User: The target is a bacterial peptidase M48 domain-containing protein: MFFKKRSPLEIKRQFRLDFFKNSLHDWILKDPCIKYSFDVFFNSFNRELFEFFTQDKKLMMVPSRGKYACAIPHTGRYHLVLIYPDLLGLLKSKHFRQGLSILAHEVGHIFLGHSDRKIDPIDAQYEADYFSYLLGYGEELTFFLKNREDVPECSKRLDKILKITTKEGPR

The starting binder is a nanobody: QVQLVESGGGLVQAGDSLRLSCAASGRGFSFYDIGWFRQAPGKERERVASISGGGDRTDYADSVKGRFTISRDNAKRTLYLQMNTLKPEDTAVYYCAALVPLRAHYWGQGTQVTVSS

Structure prediction before any mutation:
């Protein structure tokens, strides 16, 4: 049996085409630093993520007001991520990967269905953090959390992610 | 939410080999560490082996090291446990579980493995 699925490259190409053709994303195309950050971000996606955002609801990035970012799944034909000025600042800077770690965390909430499941809120945060880690942003997420250790939630999240990185050493 | 279904259990003789499979449905398989656990009658459930989401890190209970091999195929959404040189002490219900992180959150229904002498 030789059914040919779209290759990983073809699925990625189709996702990118659909994403950047959406006029609601023109604000990304107008800023080369932002565009580069999203190119890096989508390079970190795997096949399962591309399929998720191409086979039903699409991903939409919306500039808004707030702190860093917020995921709003199941909005019509879209899963929304609201992106706030502080995150936009990171995405424009040499620290853009720190911004991507936060963005990956929000995409994690959508992909892992945290709004659709009964899950302890702190466990949802751990899942989203691990999602960001698996996309390659573990160091940047750790740095972000270390700078906010005075916030009890962030301290708990830091402790959890550090156990993954220290206990998974070669010993 | 991920749903997990184990298969491949059965009755075997000591010294035999057996391969367990865990099929995942739902999304997120590649974004969870996944493990095999077992529970013998009257005993607490114990971790047998675990494997990271990317497949690059594995961990084994001392009682199964060198005999069992965990692996995963993210494209097929399947976790495997190859069990060699089985002993009567390996008799248990074997469970597949998704870990978030370092804590099992999503469990399969289990598959029975019975090893007779």
């Amino acid at each position: 049996m030789f059914f040919k699925k779209r290759s990983p490259l073809e699925i990625k190409r189709q996702f990118r085409l659909d994403f950047f053709k959406n006029s609601l994303h023109d604000w990304i195309l107008k800023d080369p630093c932002i565009k580069y950050s999203f190119d890096v971000f989508f390079n970190s996606f795997n096949r399962e993520l591309f399929e998720f955002f191409t086979q039903d609801k699409k991903l939409m990035m919306v500039p808004s007001r707030g702190k860093y970012a917020c995921a709003i799944p199941h909005t019509g034909r879209y899963h929304l991520v609201l992106i706030y000025p502080d995150l936009l600042g990171l995405l424009k800077s040499k620290h853009f990967r720190q911004g991507l770690s936060i963005l990956a965390h929000e995409v994690g909430h959508i992909f892992l269905g945290h709004s659709d499941r009964k899950i302890d809120p702190i466990d949802a945060q751990y899942e989203a953090d691990y999602f960001s880690y698996l996309l390659g942003y573990g160091e940047e997420l750790t740095f972000f959390l270390k700078n906010r250790e005075d916030v009890p939630e962030c301290s708990k999240r830091l402790d959890k992610i550090l156990k993954i990185t220290t206990k998974e050493g070669p010993r | 939410q991920v749903q997990l279904v184990e298969s491949g259990g059965g009755l075997v003789q000591a010294g035999d080999s057996l391969r367990l499979s865990c099929a995942a449905s739902g999304r997120g398989f590649s974004f969870y560490d996944i493990g095999w656990f077992r529970q013998a009658p009257g005993k607490e459930r114990e971790r047998v082996a675990s494997i990271s989401g990317g497949g690059d890190r594995t961990d084994y209970a001392d009682s199964v090291k060198g005999r069992f091999t965990i692996s995963r195929d993210n494209a097929k959404r399947t976790l495997y446990l190859q069990m060699n040189t089985l002993k009567p002490e390996d008799t248990a219900v074997y469970y597949c579980a998704a870990l978030v992180p370092l804590r099992a959150h999503y469990w399969g229904q289990g598959t029975q493995v019975t090893v007779s002498s």

Where do they meet?

Advisor: On a mostly helical site. Numbering runs sequentially along each chain, without an antibody scheme. In the binder's CDR1, F31 sits among target L49, F111, F131, L134 and L135, while R27 forms a salt bridge with target D116. In CDR3, P101 lies against target Y130 and I164, R103 pairs with target D123, and Y106 hydrogen-bonds to target R117 and E127. All structures and effects here come from computational prediction, not measurement.

User: Trial 1 makes R27F and F31Q. I claim this variant binds better than the starting design, our reference. Agree or disagree?

Advisor: Disagree; it is predicted to bind far worse. Besides its salt bridge, binder R27 contacts target F52 and hydrogen-bonds to the backbone of target F111. Phenylalanine cannot supply those polar bonds, and glutamine is probably too polar for the patch around binder F31. The variant cannot be placed reliably, and neither substitution can be blamed alone.

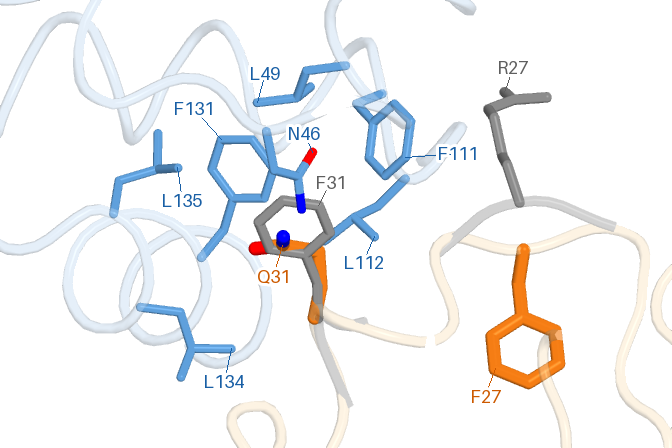
R27F and F31Q overlaid on the earlier pose, with old side chains gray, new ones orange and target residues, including L49, F111 and F131, blue. Dashes in these pictures mark polar contacts in a single prediction; the discussion ignores those that don't recur across predictions.

User: Would R57F, in CDR2, strengthen the binder's grip?

Advisor: No, it weakens the predicted grip. Binder R57 only grazes target Y130 and E168, and the variant's pose is uncertain, so the contacts do not explain the loss.

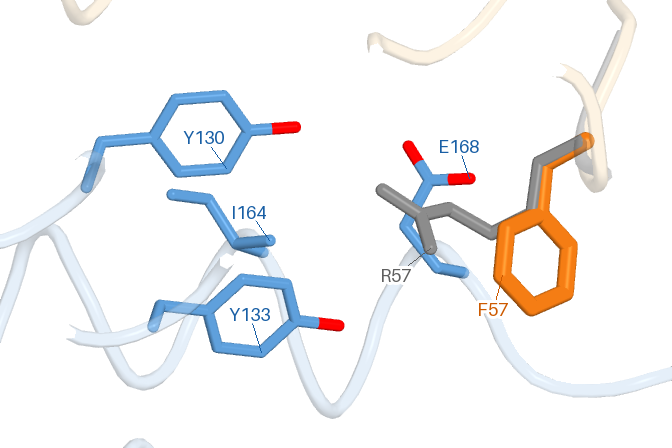
R57F overlaid on the earlier pose, with target Y130, Y133, I164 and E168.

User: Is it correct that F31I outperforms the reference?

Advisor: Incorrect; it is predicted to underperform. Isoleucine is still hydrophobic, but may cover target L49, F111 and F131 less fully than a broad aromatic ring. That is tentative, since no dependable pose emerges.

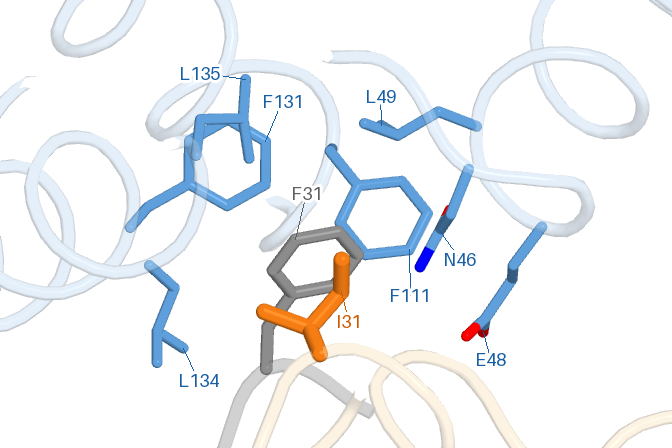
F31I with target L49, F111, F131, L134 and L135.

User: What is the impact of S52T with G54K on binding strength?

Advisor: Predicted strength increases, and both substitutions enter the reference. Neither CDR2 position holds a stable contact beforehand. Afterwards, binder T52 still has none and K54 just brushes target L134. These contacts explain little, and the credit cannot be divided.

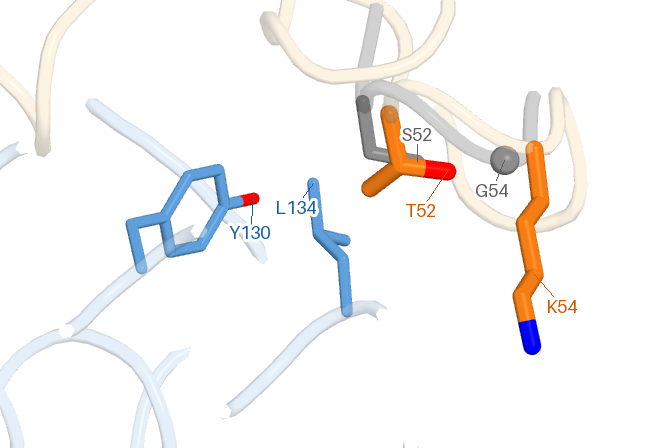
S52T and G54K with target Y130 and L134.

User: My claim is that L102H with H105F makes a better binder. Do you agree?

Advisor: I disagree; modelled binding is worse. In CDR3, L102 rests against target K163, I164, G169 and P170, whereas histidine meets K160 and K163. Binder position 105 switches from target D123 to R117, and binder Y106 loses its hydrogen bond to target E127. Lost hydrophobic contact and the broken bond may both matter, but neither substitution is tested alone.

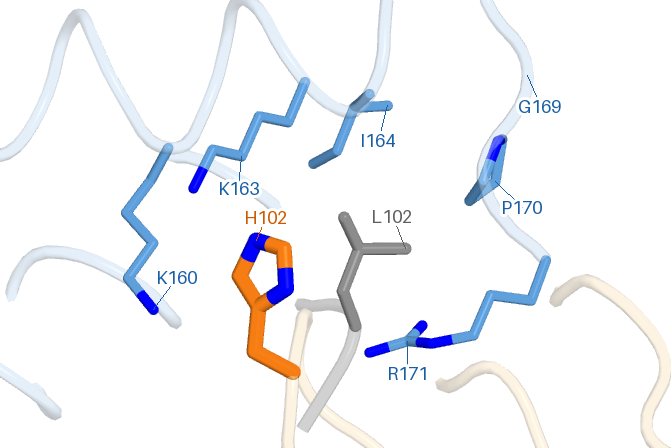
L102H with target K160, K163, I164 and P170.

User: Would G53A tighten the hold on the target?

Advisor: Yes, predicted binding strengthens greatly, and A53 joins the reference. Glycine has no lasting contact at this CDR2 position, while alanine rests on target L134. Binder Y32 also gains a hydrogen bond to target E127, and binder D33 meets target P170. The added methyl plausibly fills a small hydrophobic gap and steadies the loop.

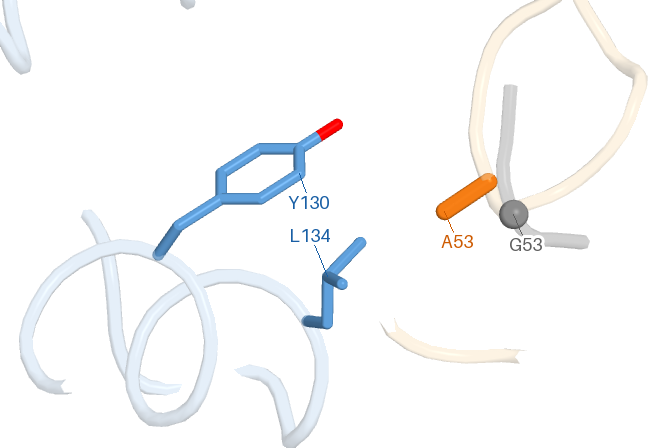
G53A with target Y130 and L134.

User: Is it correct to say that Y32D with A53D outperforms this reference?

Advisor: Incorrect; it is predicted to fall far short. In the reference, binder Y32 contacts target L112 and bonds to E127, while binder A53 meets target L134. Aspartates would put negative charge near a glutamate and two leucines, probably a poor match. The variant's placement is unreliable, and the two effects cannot be separated.

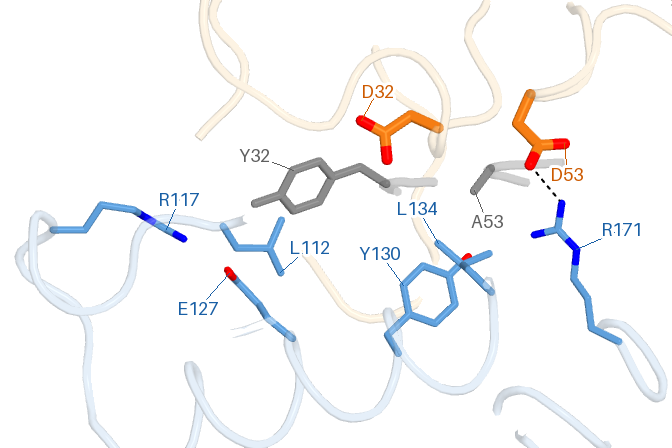
Y32D and A53D with target L112, E127 and L134.

User: Identify the impact of V100Y on binding strength.

Advisor: Computed strength decreases. In CDR3, valine touches target D123 and E127. Tyrosine reaches target Y130 and hydrogen-bonds to the E127 backbone, but binder Y32 loses its contacts with target L112 and E127, hydrogen bond included. The larger ring seems to gain contacts at a neighbour's expense.

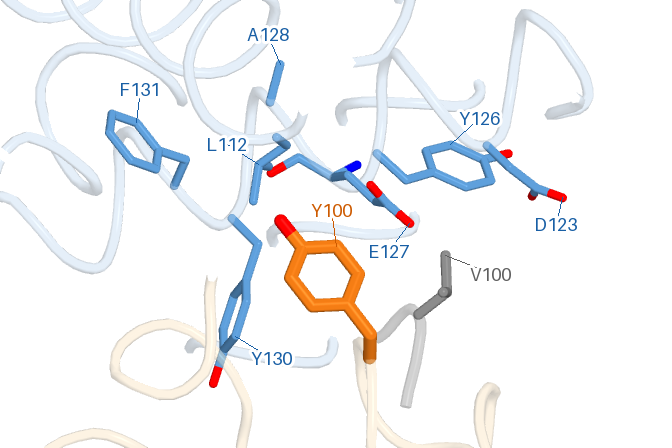
V100Y with target L112, D123, E127 and Y130.

User: Suppose I claim that G28V binds better than the reference. Agree or disagree?

Advisor: Disagree; it is expected to bind far worse. The backbone of binder G28 hydrogen-bonds to target E48, whereas valine keeps no consistent contact. Binder R27 also loses its salt bridge to target D116, and binder Q1 leaves target R117. This stretch of CDR1 may need glycine's small size or backbone freedom.

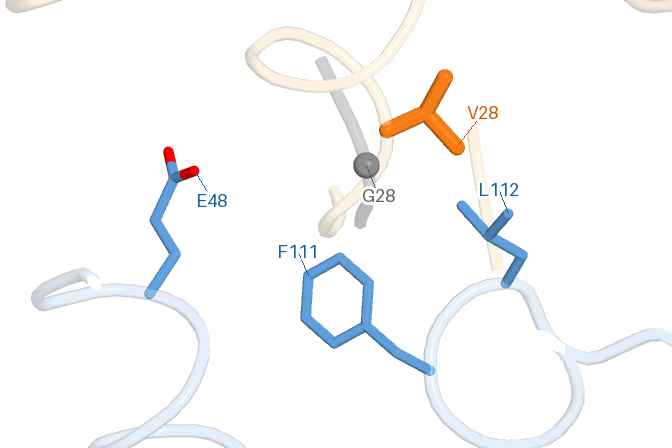
G28V with target E48, F111 and L112.

User: Would D56G strengthen the grip?

Advisor: Yes, modelled binding strengthens, so G56 is carried forward. The CDR2 aspartate has no stable contact, and glycine only skims target R171. Elsewhere, binder K54 gains a hydrogen bond to the target's L134 backbone and binder P101 gains contact with target K160. Binder D33 and S50 leave target P170, and binder R47 leaves target R171. The benefit may be indirect, with glycine letting the loop settle differently.

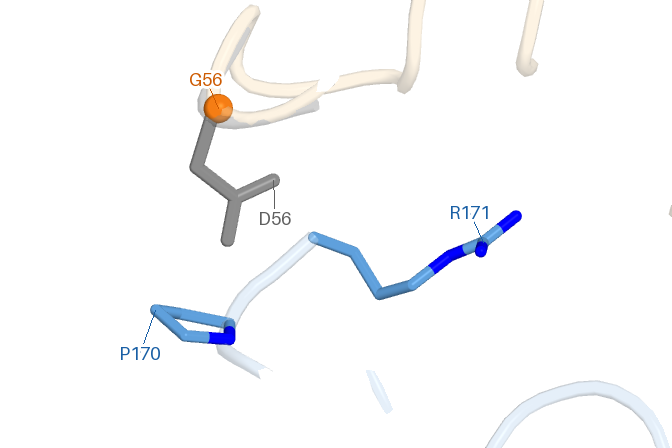
D56G with target P170 and R171.

User: Is it correct that G28K with H105I beats the reference?

Advisor: Incorrect; it underperforms badly in the prediction, with no trustworthy pose. In the reference, binder G28 bonds to target E48, while binder H105 has only glancing contact with target D123. The result fits the preference for glycine suggested by G28V, though H105I may contribute.

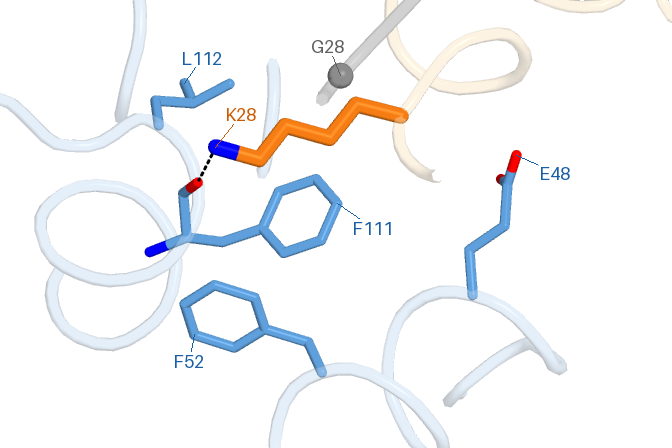
G28K with target E48, F52, F111 and L112.

User: How does S30V affect binding strength?

Advisor: Predicted strength decreases. This CDR1 serine hydrogen-bonds to target E48. Valine lacks the hydroxyl and only brushes target N46, E48 and L134, while binder F31 loses contact with target N46. The target's glutamate probably favors a small hydrogen-bond donor here.

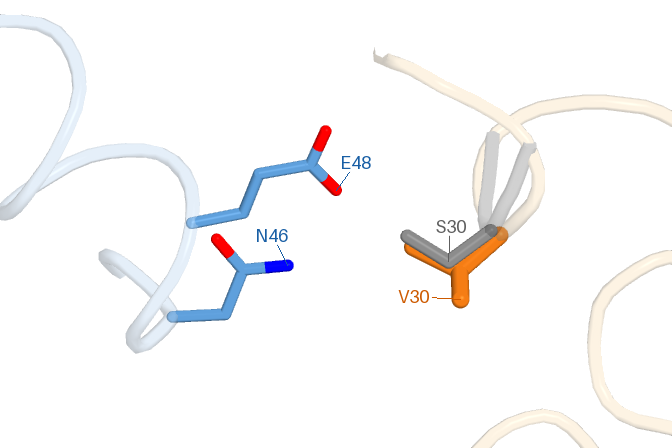
S30V with target N46 and E48.

User: I claim R57T is a better binder than the reference. Agree or disagree?

Advisor: Disagree; computed binding is far worse. In this reference, binder R57 hydrogen-bonds to the backbone of target P170 and lies against target R171 despite their like charges. Threonine keeps neither contact. Binder P101 gains a backbone hydrogen bond to target K160, but binder R103 brings positive charge near that same lysine. Together with R57F, this suggests that arginine's long reach and polar tip matter.

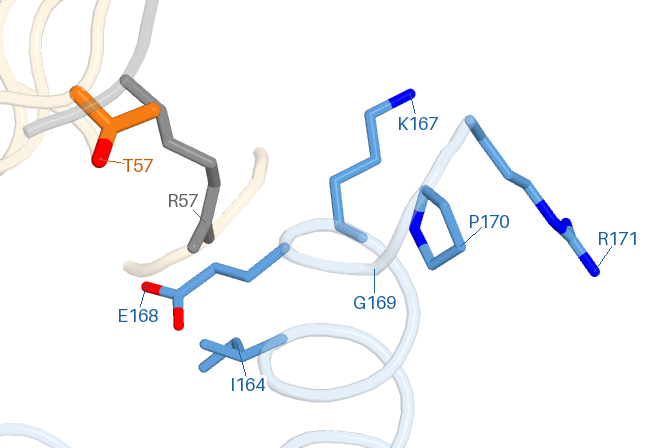
R57T with target E168, P170 and R171.

User: Would Y106N give a firmer grip?

Advisor: No, the predicted grip weakens. This CDR3 tyrosine hydrogen-bonds to target R117 and E127, and asparagine, apparently too short, holds neither. Binder R57 gains contact with target K167, but binder R27 loses its salt bridge to target D116 and binder L102 leaves target I164.

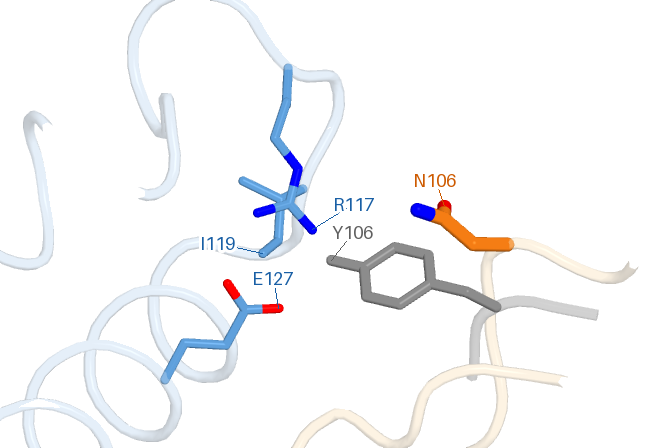
Y106N with target R117, I119 and E127.

User: Is it correct to say that T52R outperforms the reference?

Advisor: Incorrect; it is predicted to underperform by a wide margin. Binder T52 now rests against target R171. Arginine trades that for faint contacts, including target Y130, Y133 and E168. Binder S50 and L99 gain contact with target P170, but binder K54 loses its bond to target L134. The long side chain may disturb how CDR2 sits.

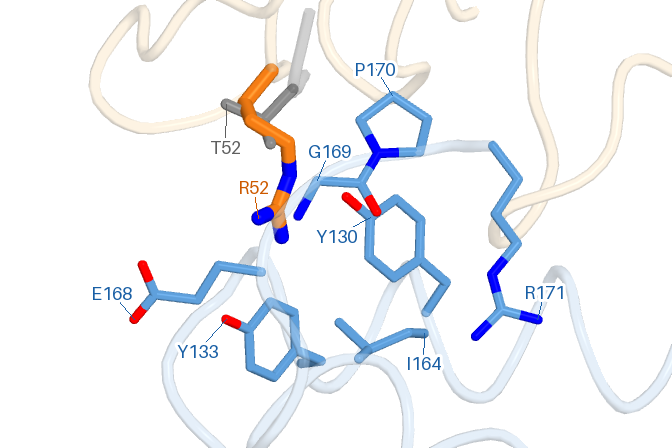
T52R with target Y130, Y133, E168, P170 and R171.

User: Identify the impact of T52Q.

Advisor: Modelled binding strength decreases. Glutamine gives up threonine's contact with target R171 and finds no stable replacement. Binder Y106 gains packing against target R117, while binder L102 loses target I164. Since both a neutral and a charged longer residue fall short, this position probably prefers a compact side chain.

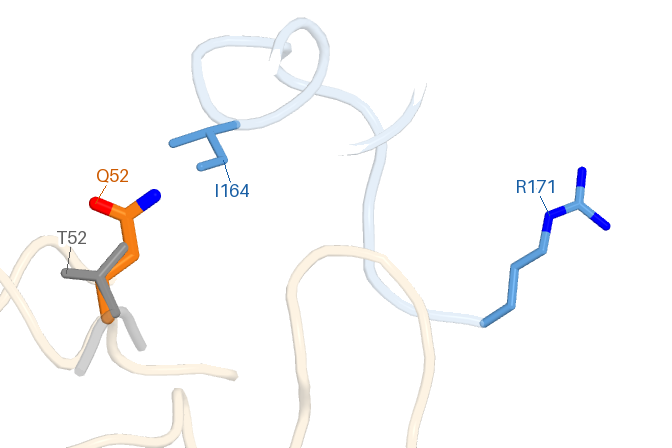
T52Q with target I164 and R171.

User: Which design is best overall?

Advisor: The one carrying S52T, G53A, G54K and D56G, all in CDR2. It is predicted to bind far better than the start, with a confidently modelled interface.

Its sequence is: QVQLVESGGGLVQAGDSLRLSCAASGRGFSFYDIGWFRQAPGKERERVASITAKGGRTDYADSVKGRFTISRDNAKRTLYLQMNTLKPEDTAVYYCAALVPLRAHYWGQGTQVTVSS

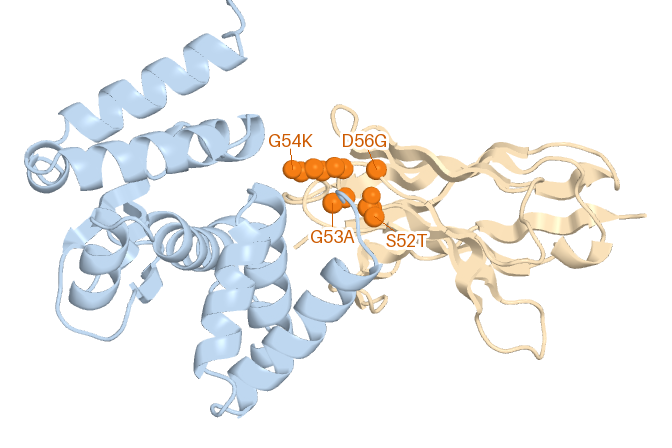
The final complex, with the target pale blue, the binder pale orange and side chains that differ from the start as orange spheres.

User: What does this target want from a binder?

Advisor: The predictions favor preserving the CDR1 and CDR3 contacts. In CDR1, that means aromatic F31 for the target's hydrophobic patch, with glycine at 28 and a small hydroxyl at 30 for target E48. Binder R27 and Y32 also appear useful, reaching target D116 and E127 respectively, though each is changed only in a pair. In CDR3, the predictions favor compact V100, a tyrosine at 106 spanning target R117 and E127, and probably hydrophobic L102 against target I164.

In CDR2, they favor compact threonine at 52 together with lysine at 54, alanine at 53 against target L134, glycine at 56, and arginine at 57 reaching the target's P170 backbone. They argue against added bulk at binder positions 28, 52 and 100, against removing the hydrogen-bonding groups at 30, 57 and 106, and against paired aspartates at 32 and 53.